# Redesigning a minibinder against ribosomal protein bL25

The target is bacterial large ribosomal subunit protein bL25.

Target sequence: MSNFSLPAETRAKTGKGASRALRREGRVPVVVYGGNAEPVAAHVEEKELVRLLNTGNFFDGEVEIVVDGAAVKTVAKDVAVHPVTDRPEHVDFLRV

Starting minibinder: SRRLNEILEELFELLRSRRGGAASAETRERIIRYLRIIFRYFRGREEETVEFLIEKIRRLIRRRIRRGYPGWEEVLRRFEEFEREYEEARRQ

Here is the predicted structure of the unmutated complex.
């Protein structure tokens, strides 16, 4: 059983500005990769992500990513943070 | 595809590992070979996931350069060559 659950939505738009626009709206871009399915780009709510990061256990267990209602078991592999603000900018999730 | 995911897993592990990141010219050359293969898989695809993966890989390479690891400027240059080829193919 995963230790955390994190709702995600797929992005509808591409381009370099899309990630910045998402972050202005309080969403953080993520990728779910690995396993037997194609990689998926999505976004999660920053407040929820920060709450999980602040537990101190985010990288220690499984994270259930719920992409548009479909649950995927993952482990978090990397979180990129802004060098000045420390706000999360990007997360990688590996399917398990 | 399964092969793409296998290469991505190995590439990300090499790009994230502190030991791998300070690694030999052989490791950096292996990364360049993986990038070539990955961009072949990307060819002709304009999906947001492809754009996201390209940006993620760029960020990981730049992180190595920021940390002062030698030789990663060449990796970035080769990555940018593959990216330009990908962008040119999209114009077709």
């Amino acid at each position: 059983m995963s230790n955390f659950s994190l709702p995600a939505e797929t992005r509808a738009k591409t381009g370099k500005g899309a990630s910045r626009a998402l972050r202005r709206e309080g969403r953080v871009p993520v990728v779910v990769y690995g396993g037997n399915a194609e990689p998926v780009a999505a976004h999660v709510e920053e407040k929820e992500l920060v709450r999980l990061l602040n537990t101190g256990n985010f990288f220690d267990g499984e994270v259930e990513i719920v992409v548009d209602g479909a649950a995927v078991k993952t482990v978090a592999k990397d979180v990129a943070v802004h060098p000045v603000t420390d706000r999360p900018e990007h997360v990688d999730f590996l399917r398990v | 595809s399964r092969r793409l995911n296998e290469i991505l897993e190995e590439l990300f592990e090499l790009l994230r590992s502190r030991r791998g990141g300070a690694a030999s010219a052989e490791t950096r050359e292996r990364i360049i070979r993986y990038l070539r293969i990955i961009f072949r898989y990307f060819r002709g695809r304009e999906e947001e996931t492809v754009e996201f993966l390209i940006e993620k890989i760029r960020r990981l390479i730049r992180r190595r350069i920021r940390r002062g690891y030698p030789g990663w400027e060449e990796v970035l240059r080769r990555f940018e060559e593959f990216e330009r080829e990908y962008e040119e193919a999209r114009r077709q």

All structures and outcomes here come from computational prediction, and none has been measured in an assay.

## E48D

Binder E48, in helix 3, lies against the target's R11 and T14. Shortening it to aspartate greatly enhances predicted binding, and this becomes the working design. D48 keeps only T14, but binder T49 and the F52 backbone gain hydrogen bonds to the target's P39 backbone and H90, respectively. The helix may simply seat better.

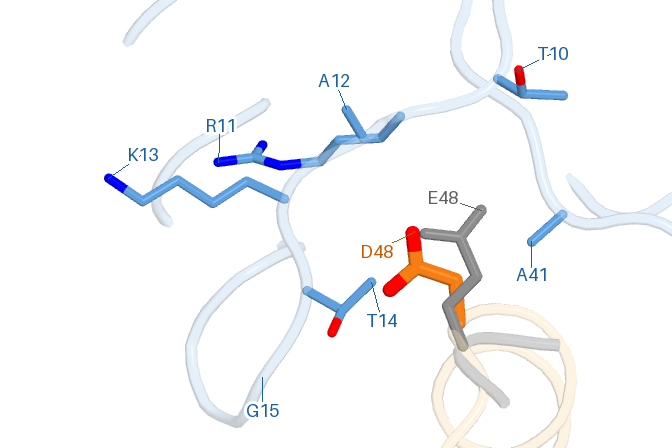
E48D near target R11 and T14, with the old side chain gray, the new one orange and target residues blue. Each close-up shows one of several predicted models, with close polar atoms joined by dashes; the discussion ignores those that don't recur across predictions.

## R59F

Binder R59 forms a salt bridge with target E89, close to the like-charged R23. Phenylalanine would seem to leave predicted affinity lower. The ring meets target A80 and H90, but the bridge goes, as does another between binder E55 and target R23. Here the new packing apparently cannot cover those losses.

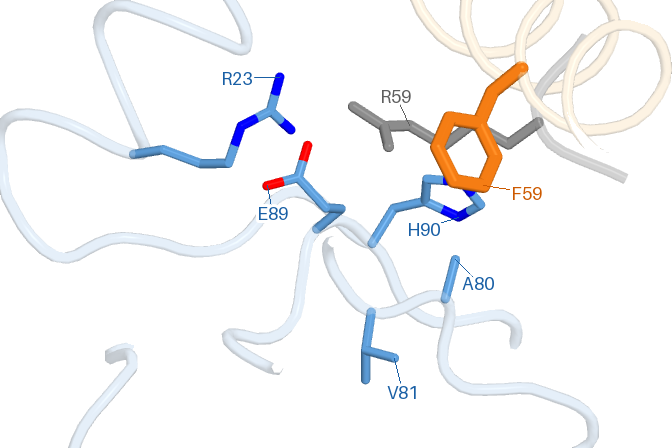
R59F among target R23, A80, E89 and H90.

## D48Y

Binder D48 touches only target T14. With tyrosine there, the computed call is worse. Y48 adds target A12 and A41, but the hydrogen bonds that arrived with D48 disappear, so the ring may disturb this seating of the helix.

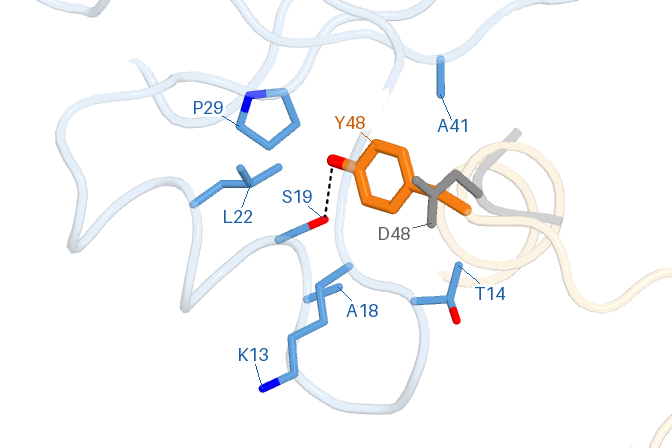
D48Y near target T14, L22 and A41.

## K56M

Binder K56 bridges to the target's D78 and D92 and leans on H90. The methionine variant is predicted to perform worse than the working design. M56 reaches target V31, but gives up both salt bridges and the hydrogen bonds gained with D48, a plausible cost in this setting.

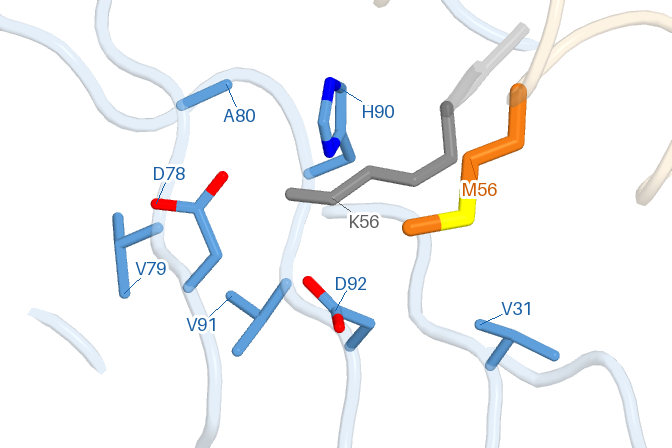
K56M beside target V31, D78, H90 and D92.

## E47S and E51D

Neither binder E47, in a loop, nor E51, in helix 3, holds a steady target contact. I'd call replacing them together a predicted loss. S47 stays clear and D51 grazes target T14 and G15. The hydrogen bonds gained with D48 vanish again, though the local contacts don't explain why.

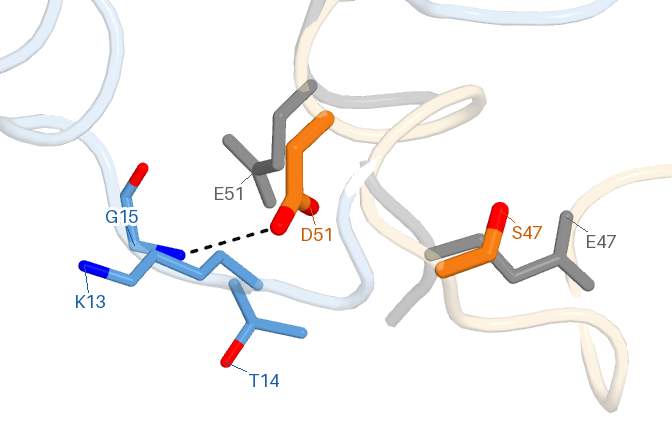
E47S and E51D near target K13, T14 and G15.

## R16V and L53F

Binder R16, in helix 1, lies along target K77 and D78 and pairs with D92; binder L53 touches target V31 and P39. Between the working design and this double variant, the model favors the working design by far. V16 loses steady contact, while F53 adds target Y33. I suspect the missing arginine, but the replacements aren't separated.

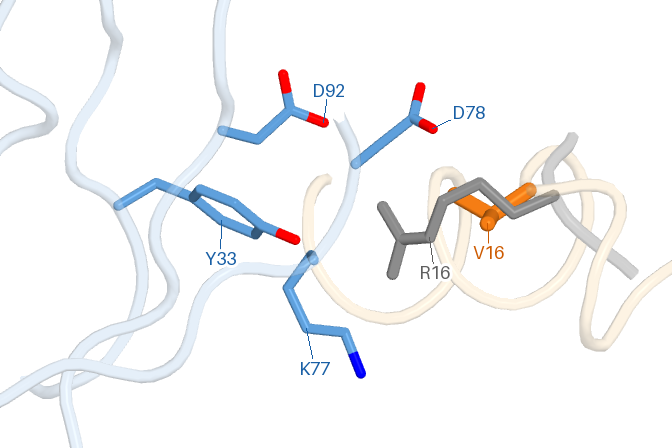
R16V facing target Y33, K77, D78 and D92.

## R16D and K56N

Binder R16 and K56 both pair with target D92, and K56 also with D78. Replacing both sharply diminishes predicted binding, and the binder can no longer be placed reliably. Removing their positive charges and bringing an aspartate toward this acidic patch probably makes it repulsive.

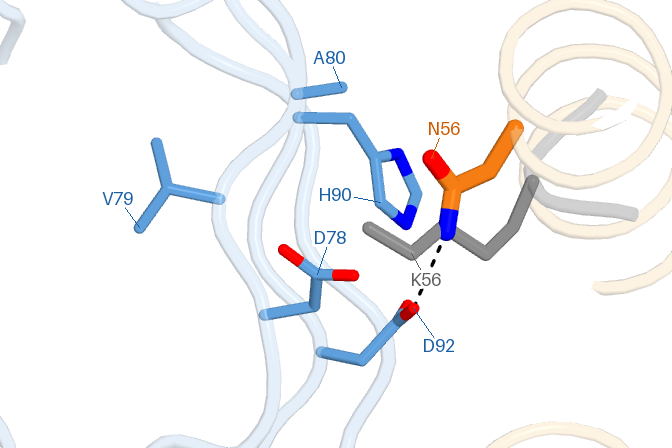
K56N near target D78, H90 and D92.

## D48Y and K56M

This design combines replacements at binder D48, which touches target T14, and K56, which bridges to target D78 and D92. Modelled affinity comes out higher, and the pair enters the working design. Y48 meets target R11, A18 and A41, while M56 meets V31, H90 and D92.

Each was unfavorable alone. Both cost the same hydrogen bonds, so perhaps the pair pays that price once while collecting the packing of both.

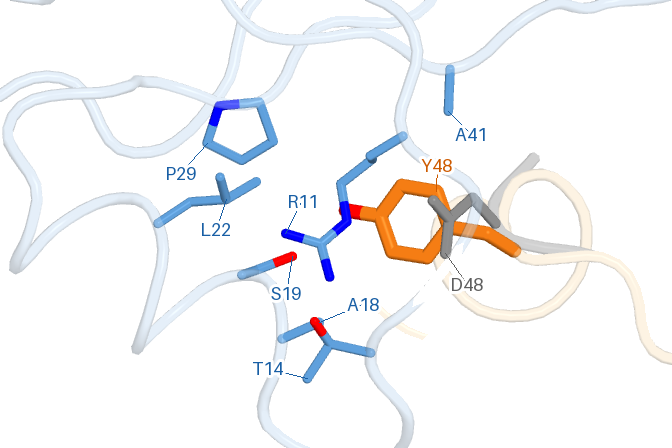
D48Y among target R11, A18, L22 and A41.

## E9I and F52V

Binder E9 rests against target Y33 and L94, and binder F52 covers target P29, V30, V31, A41 and H90. The computed call on the pair is better, and both are carried forward. I9 offers the same partners a nonpolar surface. V52 covers less, but binder Y48 now reaches target L22 and A42. Better hydrophobic matching or extra room for the tyrosine could be responsible.

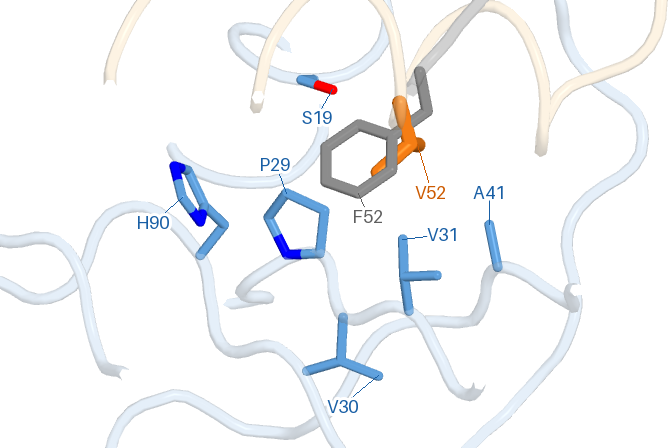
F52V over target P29, V31, A41 and H90.

## Y48A

Binder Y48 now nestles against target L22, A41 and A42. The alanine variant performs far worse than the working design in the prediction. A48 touches only target R11, and binder T49 and V52 lose target A41 and P29, respectively. In this arrangement, the ring seems to anchor its neighbors too.

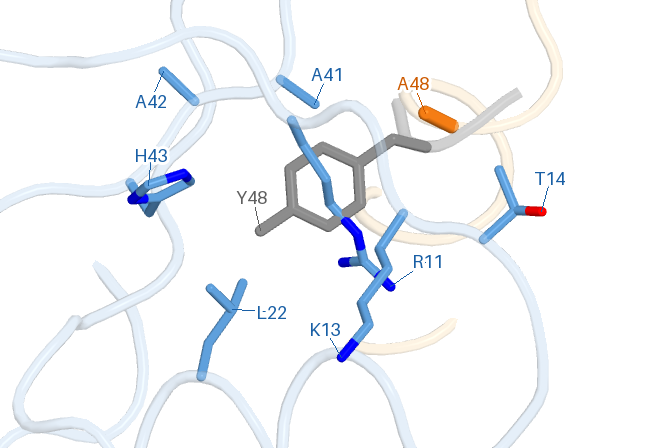
Y48A near target R11, L22, A41 and A42.

## T49V and M56K

Binder T49 sits along target P39 to A41, hydrogen bonding to the A41 backbone; binder M56 contacts target V31, H90 and D92. I'd call the pair neutral for predicted binding, and the working design stands. V49 keeps the packing without the hydrogen bond, while K56 recovers the bridges to target D78 and D92. Gains and losses may cancel.

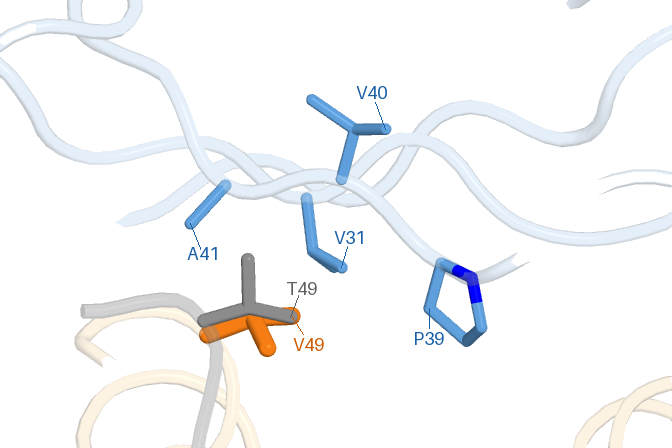
T49V along target P39, V40 and A41.

## L8N and E51D

Binder L8 leans on target P39, and binder E51 now hydrogen bonds to the target backbone at G15 and A18. Of this variant and the working design, the latter is expected to bind much better. D51 keeps only the G15 bond. N8 scarcely reaches target P39, which binder L4 and N5 also lose, and N5 drops its bond to target G34. Helix 1 appears to loosen.

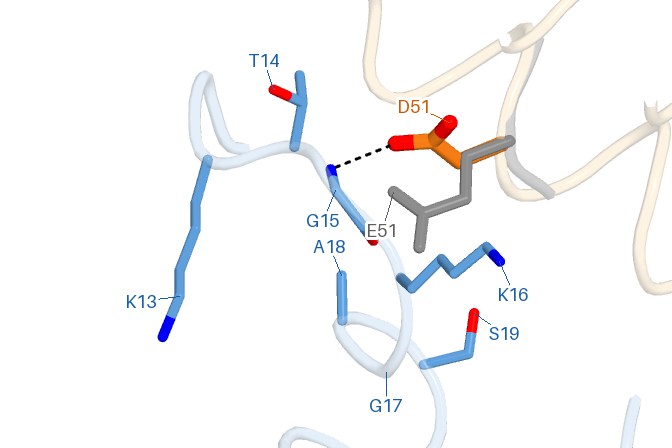
E51D beside the target's T14, G15 and A18.

## F12M

Binder F12 lies against target Y33. Methionine diminishes predicted binding. M12 keeps that partner, so the contacts alone don't explain it; a flexible chain may suit the tyrosine less well than a flat ring does.

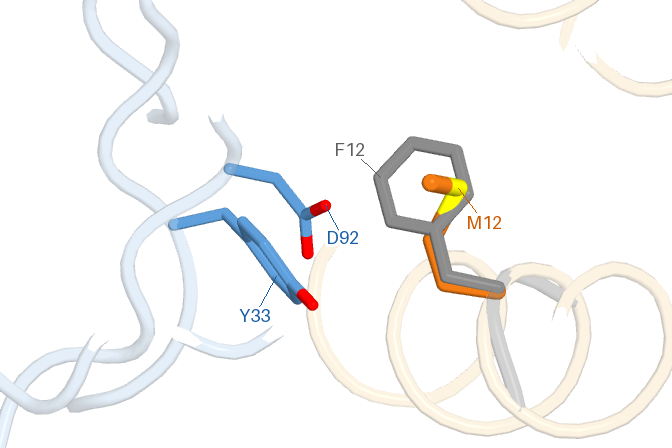
F12M near target Y33 and D92.

## R59F

Binder R59 still pairs with target E89 near R23, and now also touches H90. Phenylalanine would seem to leave modelled affinity higher this time, and it joins the working design. F59 spreads across target A80, P83, E89 and H90. Unlike the earlier attempt, it reaches P83 and costs no contacts elsewhere, which may explain the reversal.

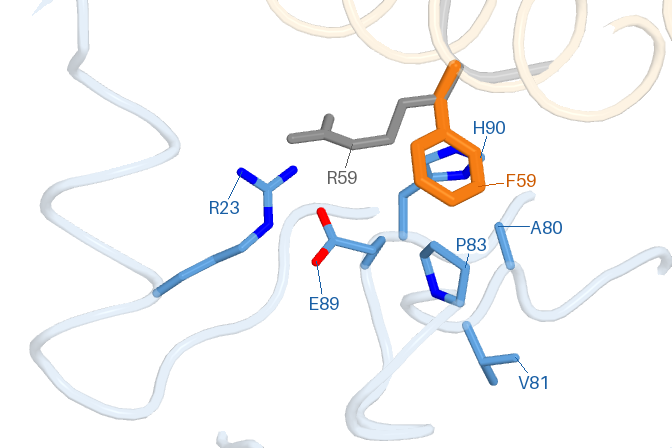
R59F against target A80, P83, E89 and H90.

## E55D

Binder E55 hydrogen bonds to target S19. With aspartate, the computed call is no difference, so E55 stays. D55 only brushes S19, suggesting the bond contributes little.

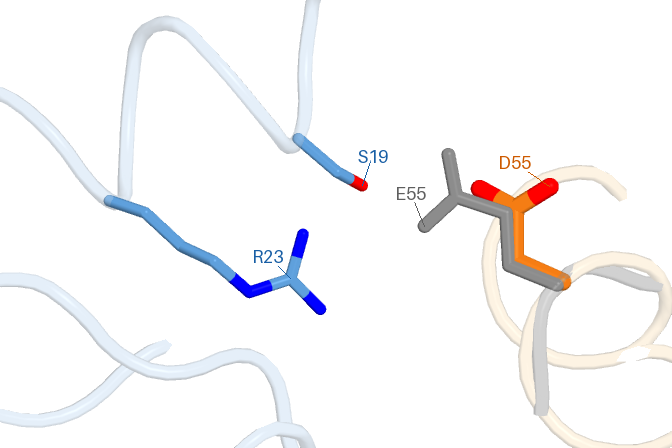
E55D near target S19 and R23.

## R2S

Binder R2, at the start of helix 1, hydrogen bonds to target N36. The serine variant is predicted to perform on par with the working design and is not kept. S2 loses the bond and just grazes target G35; this peripheral contact looks dispensable.

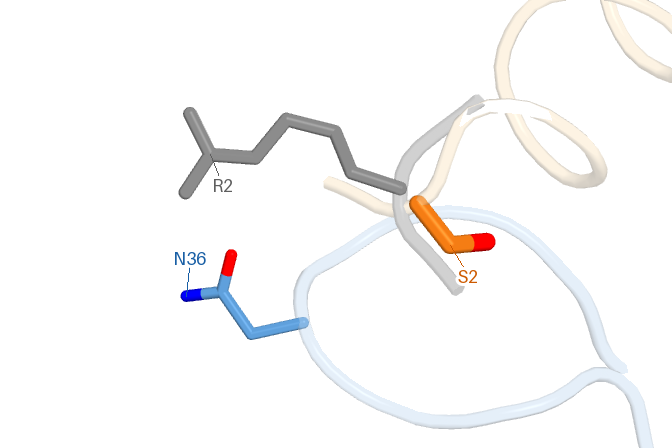
R2S near target N36.

## E51D

Binder E51 touches target T14 and hydrogen bonds to the G15 backbone. I'd call aspartate alone neutral for predicted binding, so E51 remains. D51 preserves the G15 bond. That points to L8N as the likelier cause of their joint loss, although the background has since changed.

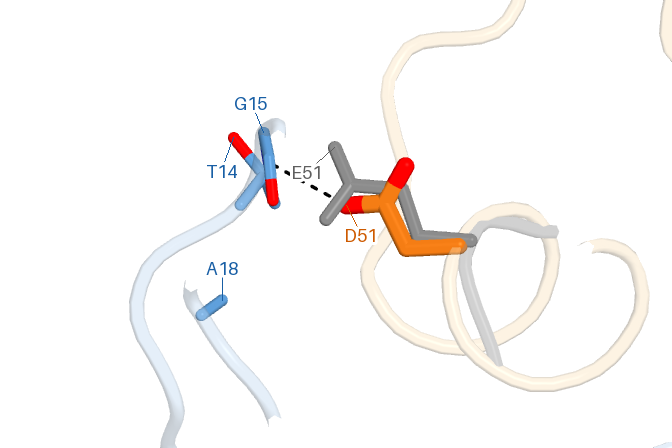
E51D beside target T14, G15 and A18.

## E47S

Binder E47 makes only glancing contact with target T14. Between the serine variant and the working design, the prediction favors neither, and E47 stays. S47 is just as marginal, as expected at the rim of the interface.

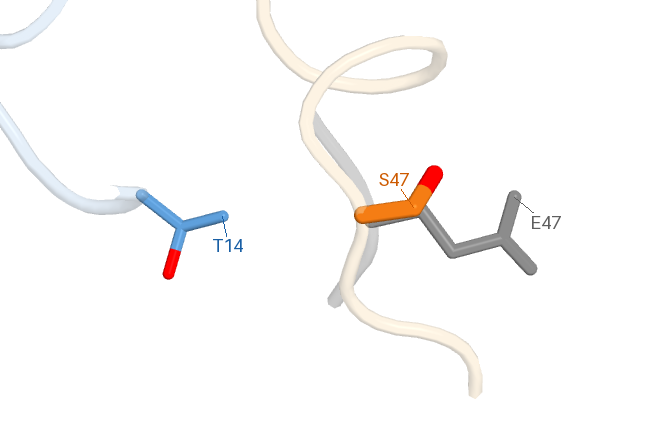
E47S near target T14.

## E47S and E55D

Here binder E47, skimming target T14, and E55, bonded to target S19, are replaced together. Predicted binding is essentially unaffected, and the working design is retained. S47 still skims T14 and D55 bonds to S19, consistent with both positions being tolerant.

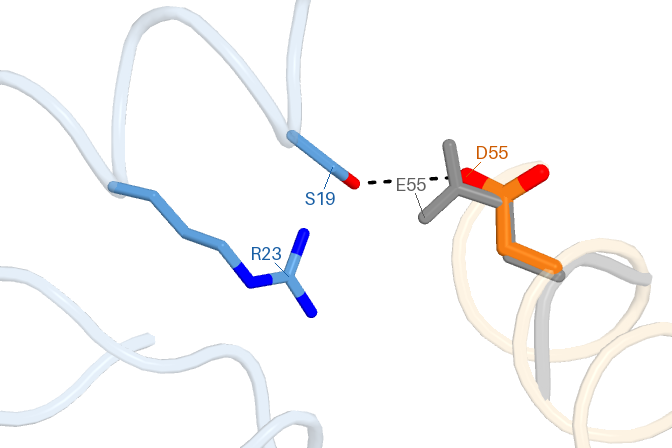
E55D near target S19 and R23.

## What the target wants

The best design carries E9I, E48Y, F52V, K56M and R59F. It is predicted to bind far better than the start, with a confidently modelled interface.

Final sequence: SRRLNEILIELFELLRSRRGGAASAETRERIIRYLRIIFRYFRGREEYTVEVLIEMIRFLIRRRIRRGYPGWEEVLRRFEEFEREYEEARRQ

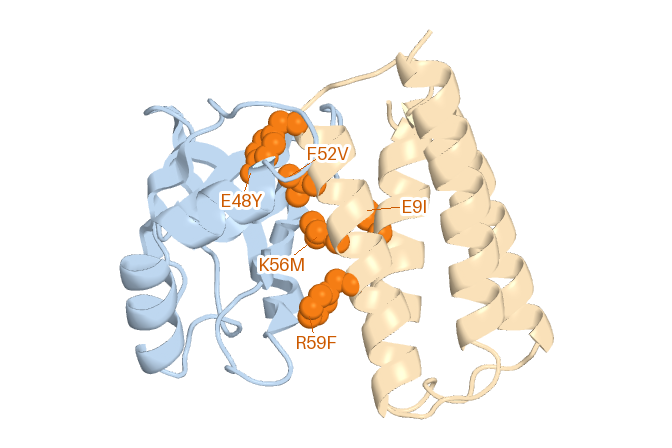
The final complex, with the target pale blue, the binder pale orange and side chains that differ from the start as orange spheres.

The predictions favor a largely nonpolar face on binder helix 3. Y48 fits against target L22 and A41 to H43, a compact V52 against P29 and A41, M56 against V31 and H90, and F59 across A80, P83 and H90. These choices are interdependent: Y48 and M56 are favored when introduced together, and F59 only in the later background.

On helix 1, they favor an aromatic F12 at target Y33 and, on evidence from paired replacements, hydrophobic L8 at target P39 and I9 at Y33 and L94. Binder R16 supplies positive charge to the target's acidic D78 and D92 patch. In the final setting, binder positions 2, 47, 51 and 55 accept the shorter polar residues tried.

The predictions argue against stripping positive charge from the acidic patch, cutting the seated Y48 back to alanine, exchanging F12 for methionine and, probably, making position 8 polar.